Designing a minibinder for a Planctomycetia nucleoside phosphorylase domain-containing protein

A leucine on one of the target's helices lies among side chains from all three helices of the starting minibinder. The target is a nucleoside phosphorylase domain-containing protein from Planctomycetia, possibly just one domain of it.

Target: MSAPREGGVAVLFALEREAAPFRRAVRGQKHVAVCVSGMGRARARRAAEQILRDPVPRLVIAAGFCGALVPALRVGDVVTSPRIITVDHLVTDPAEKRRLGETHDAVDMESSAIAEVCAGRGVAFRAVRAVSDTVDTALSPELARLLSGGNVSPLKACYALCFKPSLLGEFLRLARGTKLAARALAVALEGIVSTSATAAPATASPG

Starting binder: MSELERFVESFREYFVIIAKVEKEWYGDIDDKVLNEYLEDFLKKIKDNPDMSPEEIFEVADELDKPLEEYIRKKAEQ

Predicted structure:
Amino acid sequence: MSAPREGGVAVLFALEREAAPFRRAVRGQKHVAVCVSGMGRARARRAAEQILRDPVPRLVIAAGFCGALVPALRVGDVVTSPRIITVDHLVTDPAEKRRLGETHDAVDMESSAIAEVCAGRGVAFRAVRAVSDTVDTALSPELARLLSGGNVSPLKACYALCFKPSLLGEFLRLARGTKLAARALAVALEGIVSTSATAAPATASPG
Amino acid sequence: MSELERFVESFREYFVIIAKVEKEWYGDIDDKVLNEYLEDFLKKIKDNPDMSPEEIFEVADELDKPLEEYIRKKAEQ
Repeated sequence: MSAPREGGVAVLFALEREAAPFRRAVRGQKHVAVCVSGMGRARARRAAEQILRDPVPRLVIAAGFCGALVPALRVGDVVTSPRIITVDHLVTDPAEKRRLGETHDAVDMESSAIAEVCAGRGVAFRAVRAVSDTVDTALSPELARLLSGGNVSPLKACYALCFKPSLLGEFLRLARGTKLAARALAVALEGIVSTSATAAPATASPG
Repeated sequence: MSELERFVESFREYFVIIAKVEKEWYGDIDDKVLNEYLEDFLKKIKDNPDMSPEEIFEVADELDKPLEEYIRKKAEQ
């Protein structure tokens, strides 16, 4: 006799680039929902509210990248709440990273908004983030602007590279770092999703 | 070679690199679609050699909107 009222696990990402390795890894798993909200608190809050409408998941994970705020964290390291602070801007300056690092290990732009929605609905919440940049990494203003919308703008990026070829090395390092982070994130999330499924009552969704 | 031709050659080289990065993420991206956007952009530049840098950026922005939508849809598959 099944008990169909228990929801699965919902994993919220800000960007498709963050989600892609995990989305591929869980393709076909009916108890895992993957949602991509867009960057920032407002979009993350809206997505969380939609996810909680029907069916209600038993666990919501705020997933994606984070910036390291302490020297011990390396690209690809996975950090969980409460070690993560949420801010409303992309933190690119190493001096600001060090100041924030006095209280937290990592920084993101979405986790607290999702946590607030979940807390208001009594739904279990975790933040699980992979480090995409270290505490000492400075992000040039040109690349920060190209990434601020959350998507690569291919023709605009090419145009910027034509006028500042030195950006190419930084761009490739970021692409490699984010790829490493997204893969590490997918492994960590797969472990959490598998454990959460086995730790819940052995009930199957009806459909 | 002219300054315009040098720009076009460099732009193509950077586009190959950026396209490779996107395909490593999203495998199903069709090279023909990517090349259509690239060639449309380059044709507009070559046909209008007096455009200011700001005007060129606006052309790139206009073409990037549907190109980003295409890439996003492939990423969601």

That leucine is target L155, part of a largely nonpolar surface with P154, C158, Y159, L161 and C162. All structures here are modelled, and every verdict on binding is a prediction computed from them, not a measurement. Each round mutates the binder and compares the result with the working design, the best so far.

Round 1. Problem: In helix 1, binder F15 rests against target L155 and C158, and binder I18 against target P154, C158 and F171. What does F15N/I18L do? Solution: Predicted binding is sharply reduced, and the pair is dropped. The variant cannot be placed reliably, so its contacts are unknown. A polar amide may suit this greasy surface poorly, but leucine also changes the shape at 18, and the effects cannot be separated.

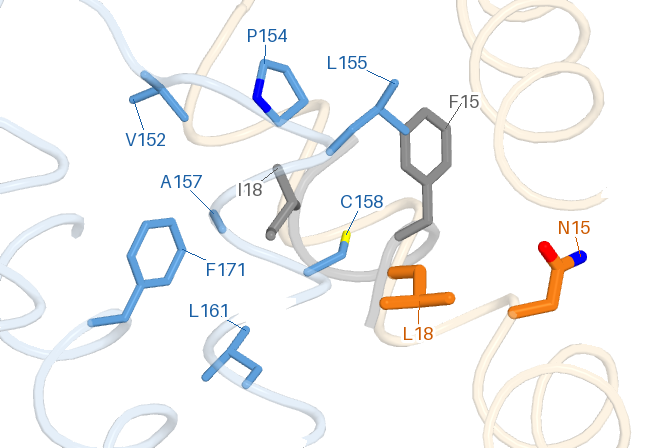
F15N/I18L laid onto the earlier pose near target P154, L155, C158 and F171, with old side chains gray, new ones orange and target residues blue. Dashes in these pictures mark polar contacts in a single prediction; the description keeps to bonds found in a majority of the models.

Round 2. Problem: Binder I71, in helix 3, only grazes target P154. How does I71L fare? Solution: It is predicted to be neutral and is not kept. The leucine makes no lasting contact, and binder W25 loses a backbone hydrogen bond to target R24. Neither contact appears to contribute much.

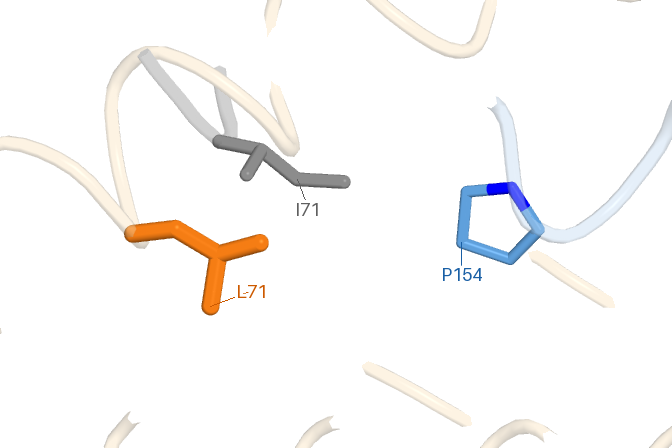
I71L with target P154.

Round 3. Problem: In helix 1, binder F11 covers target L155, C158, Y159 and C162, while binder Y14 meets target C158, L161 and C162. What follows from F11A/Y14E? Solution: The modelled interaction gets weaker, so the pair is discarded. The alanine just brushes the two cysteines, and the glutamate keeps only target L161. Removing both rings probably uncovers too much nonpolar surface, despite new contacts from binder F15 and V21.

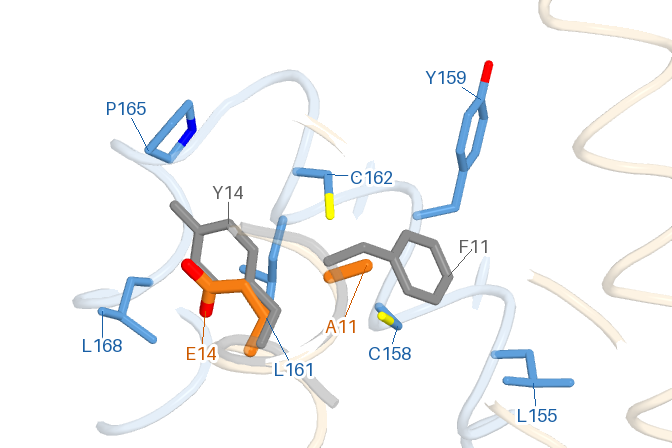
F11A/Y14E with target L155, C158, Y159, L161 and C162.

Round 4. Problem: Binder F7, in helix 1, lies against target Y159, C162 and F163, and binder L63, in helix 3, against target L155. What is expected of F7L/L63I? Solution: Predicted binding is essentially unchanged, and the working design stands. Binder L7 retains target C162 and F163, and the isoleucine still meets target L155, though binder F11 no longer does. Both replacements are hydrophobic, which likely preserves enough coverage.

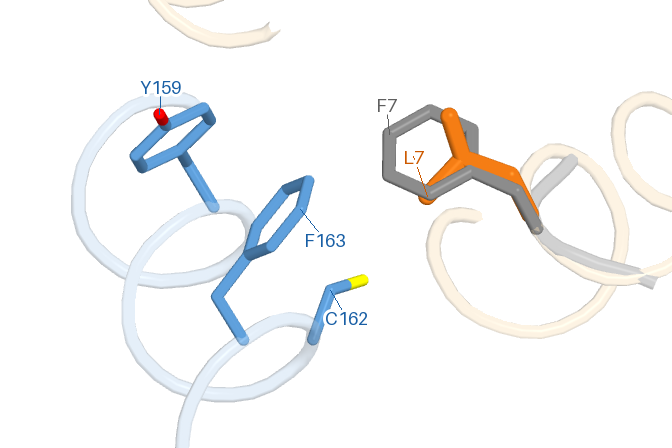
F7L with target Y159, C162 and F163.

Round 5. Problem: In helix 3, binder A60 touches target L155 and K156, next to binder L63. How does the bulkier A60I/L63F compare? Solution: The pair is predicted to be neutral and is set aside. The isoleucine keeps alanine's partners, while the phenylalanine only skims target L155. There seems to be room for bulk here, but no reward for it.

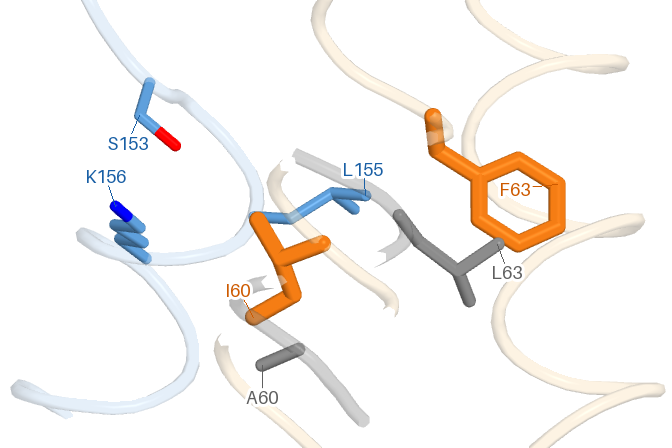
A60I/L63F with target S153, L155 and K156.

Round 6. Problem: Binder F11 spans the patch around target C158, and the backbone of the terminal binder Q77 hydrogen-bonds to target R27. What does F11V/Q77W do? Solution: The modelled interaction is about as strong as before, and neither mutation is kept. Valine reaches only target C162, and tryptophan finds no stable partner. The ring at 11 thus looks dispensable, at least with binder Y14 still present.

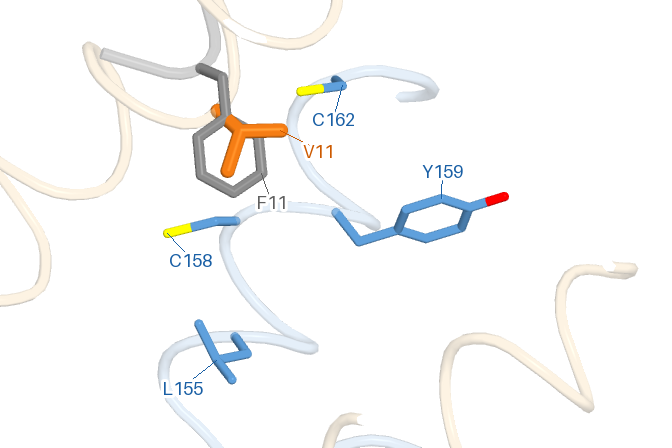
F11V with target L155, C158, Y159 and C162.

Round 7. Problem: Binder I18 contacts target P154, C158 and F171, and the backbone of binder P53, in helix 3, hydrogen-bonds to target Y159. What comes of I18E/P53H? Solution: Predicted binding holds level, so the working design stays. The glutamate gives up target F171 but forms a salt bridge with target R17. The histidine hydrogen-bonds to target Y159 and leans on it and F163. These gains may offset the lost hydrophobic contact.

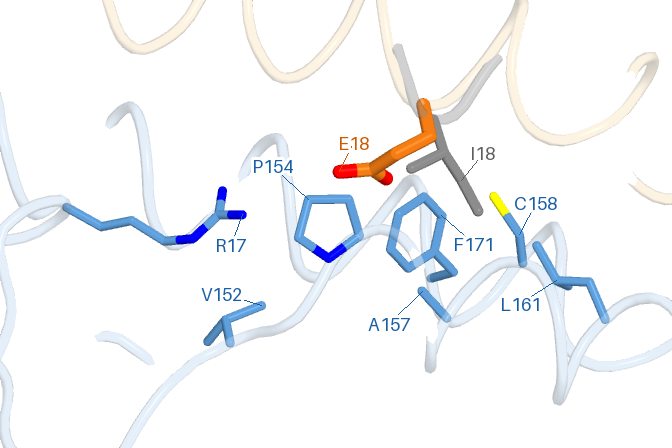
I18E with target R17, P154, C158 and F171.

Round 8. Problem: Binder Y26, in helix 1, hydrogen-bonds to the backbone of target R17 and lies against target A20. How does Y26D fare? Solution: It is predicted to be neutral and is not adopted. The short aspartate loses both contacts and merely brushes target R24, suggesting that the tyrosine adds little.

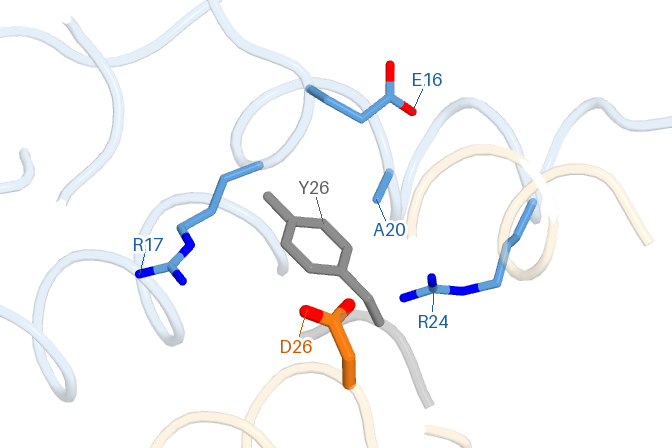
Y26D with target R17, A20 and R24.

Round 9. Problem: Binder I17, in helix 1, sits against target L168. What is the effect of I17M? Solution: Predicted binding is unchanged, and isoleucine stays. Methionine meets the same leucine, so one nonpolar side chain apparently serves as well as the other.

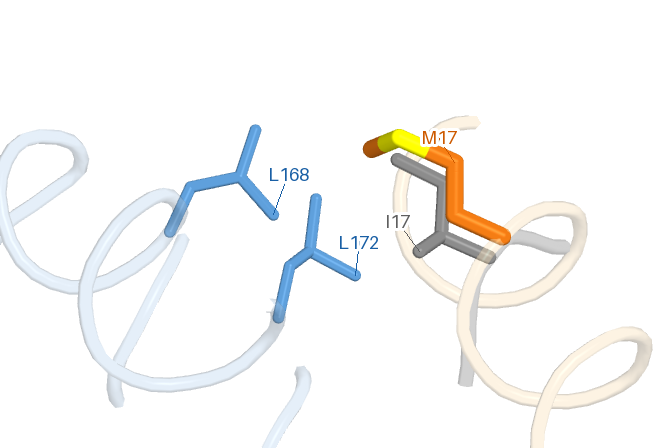
I17M with target L168 and L172.

Round 10. Problem: Binder L38, in helix 2, has only a glancing contact with target L155. What does L38F bring? Solution: The modelled interaction is no stronger or weaker, and the mutation is left behind. The ring reaches target P154, L155 and C158, so the broader contact does not explain the flat result.

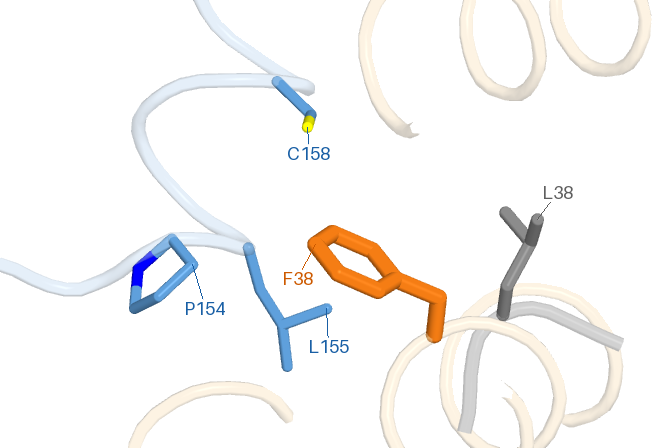
L38F with target P154, L155 and C158.

Round 11. Problem: Binder I18 fits among target P154, C158 and F171. How does I18F compare? Solution: It is predicted to be neutral and is not retained. The ring keeps only target P154, which binder E68 now also touches. Position 18 seems tolerant, casting suspicion on F15N in round 1, though that mutation is not tested alone.

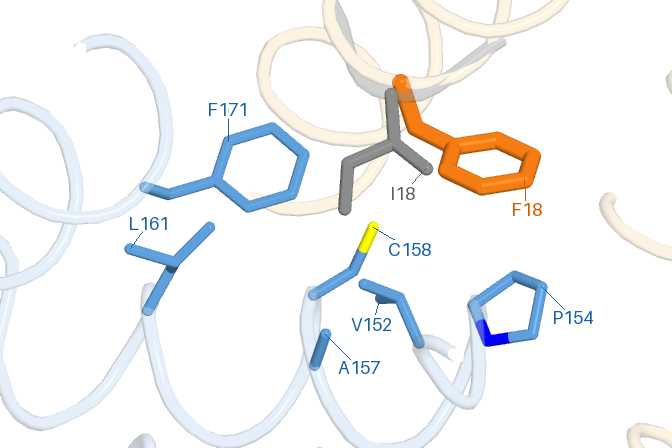
I18F with target P154, C158 and F171.

Round 12. Problem: Binder K46, in helix 2, has no regular target partner, and binder R72, in helix 3, grazes target N151. What follows from K46A/R72K? Solution: The variant is expected to be a stronger binder and becomes the working design. Neither new residue holds a target contact. Elsewhere, binder V21 and W25 gain target A175, W25 leaves target T178 and K179, and binder E22 loses its salt bridge to target R17. Helix 1 may settle differently, but the contacts do not explain the gain or single out either mutation.

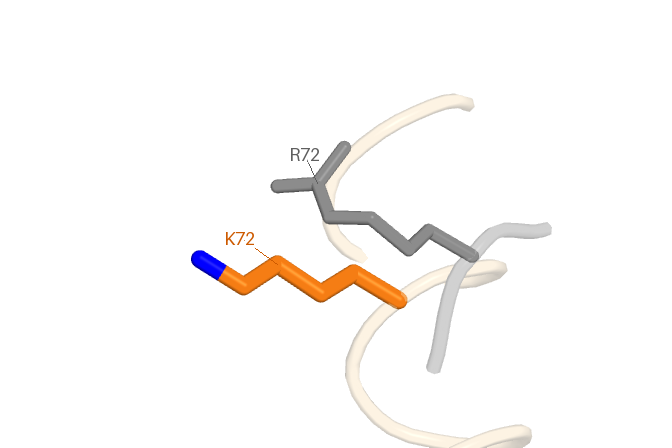
R72K, with the old binder laid onto the new pose and no target residue close enough to draw.

Round 13. Problem: In helix 3, binder F57 lies along target K156 and Y159, and binder D61 forms a salt bridge with that lysine. What does F57D/D61E do? Solution: Predicted binding is about the same, and the pair is passed over. The aspartate touches only target K156, while the glutamate preserves the bridge. Extra negative charge near the lysine may compensate for the missing ring.

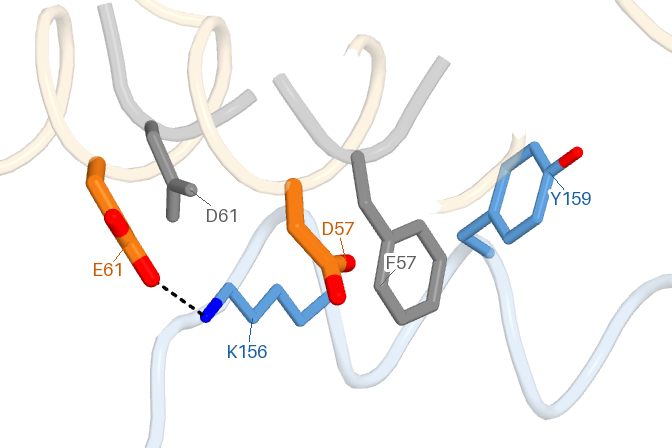
F57D/D61E with target K156 and Y159.

Round 14. Problem: Binder E22, in helix 1, now rests against target P154. What is expected of E22Q? Solution: It is predicted to stabilize the complex and joins the working design. Glutamine keeps the proline contact, while binder W25 gains target V152, binder L67 gains target P154 and binder A75 gains target E16. With the salt bridge already gone, a neutral amide is plausibly easier to bury beside proline than a carboxylate.

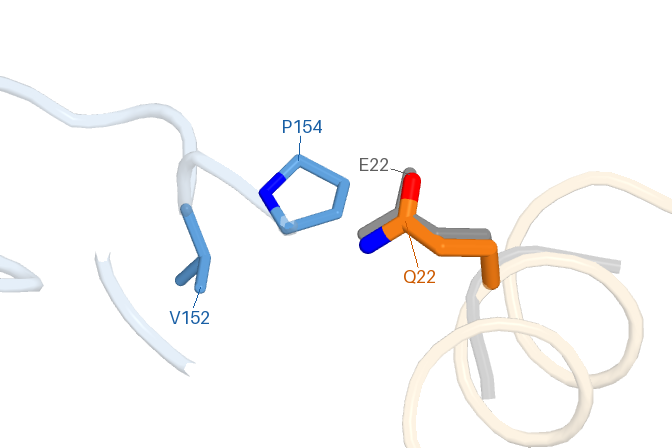
E22Q with target V152 and P154.

Round 15. Problem: Binder E24, in helix 1, lightly touches target K179, and binder L63 lies against target L155. How does E24R/L63R fare? Solution: The pair is predicted to be strongly deleterious and is rejected. Binder R24 presses on the like-charged target K179, binder R63 hardly reaches target L155, and binder Y37 loses its hydrogen bond to that leucine's backbone. Repulsion and lost nonpolar cover could both contribute.

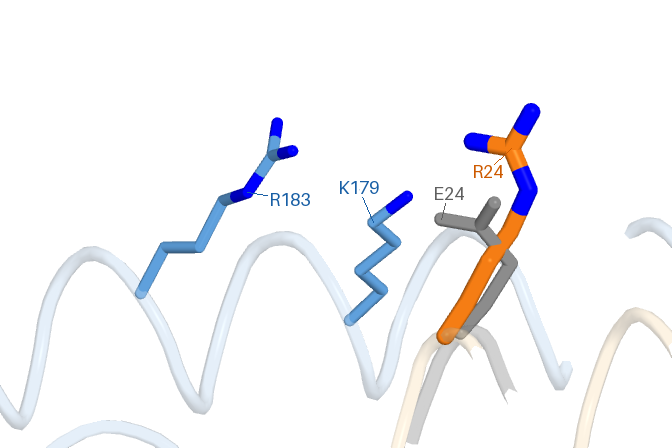
E24R with target K179 and R183.

Round 16. Problem: Binder P53, in helix 3, now makes only faint contact with target Y159. What does P53Y do? Solution: Predicted binding is unchanged, and proline stays. The new ring lies against the target tyrosine, but like the histidine in round 7, it brings no evident benefit.

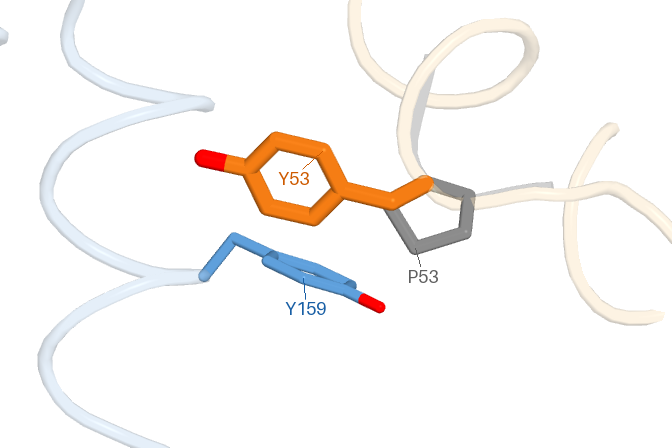
P53Y with target Y159.

The best design overall carries E22Q/K46A/R72K. It is expected to be a much stronger binder than the start, and its interface is modelled with confidence.

Final binder: MSELERFVESFREYFVIIAKVQKEWYGDIDDKVLNEYLEDFLKKIADNPDMSPEEIFEVADELDKPLEEYIKKKAEQ

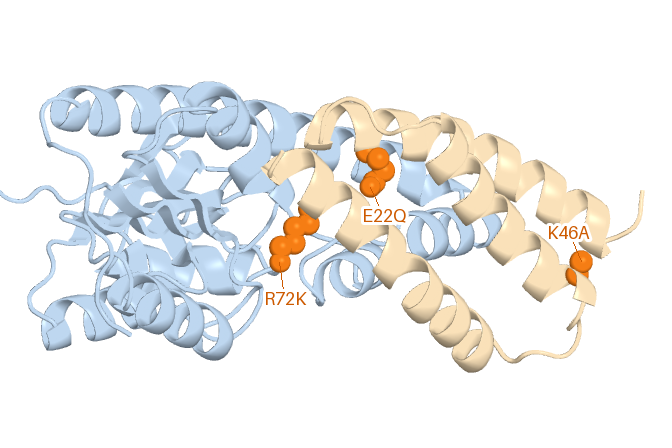
The final complex, with the target pale blue, the binder pale orange and side chains that differ from the start as orange spheres.

The predictions favor hydrophobic cover for the target surface from P154 to F171. Binder F7, F11, Y14, F15, I17 and I18 supply it from helix 1, while binder Y37, F41, A60 and L63 surround target L155. Several of these positions accept other nonpolar shapes. At the margins, the favored design has a neutral glutamine at 22 beside target P154, binder V21 and W25 against target A175, and an acid at 61 paired with target K156. It also keeps binder A46 and K72, whose joint benefit is unexplained.

The combinations to avoid, by these predictions, are asparagine at 15 with leucine at 18, loss of both rings at 11 and 14, and arginines at 24 and 63, which put positive charge near target K179 and L155. Simply adding bulk at binder positions 38, 53 or 60 brings no predicted gain.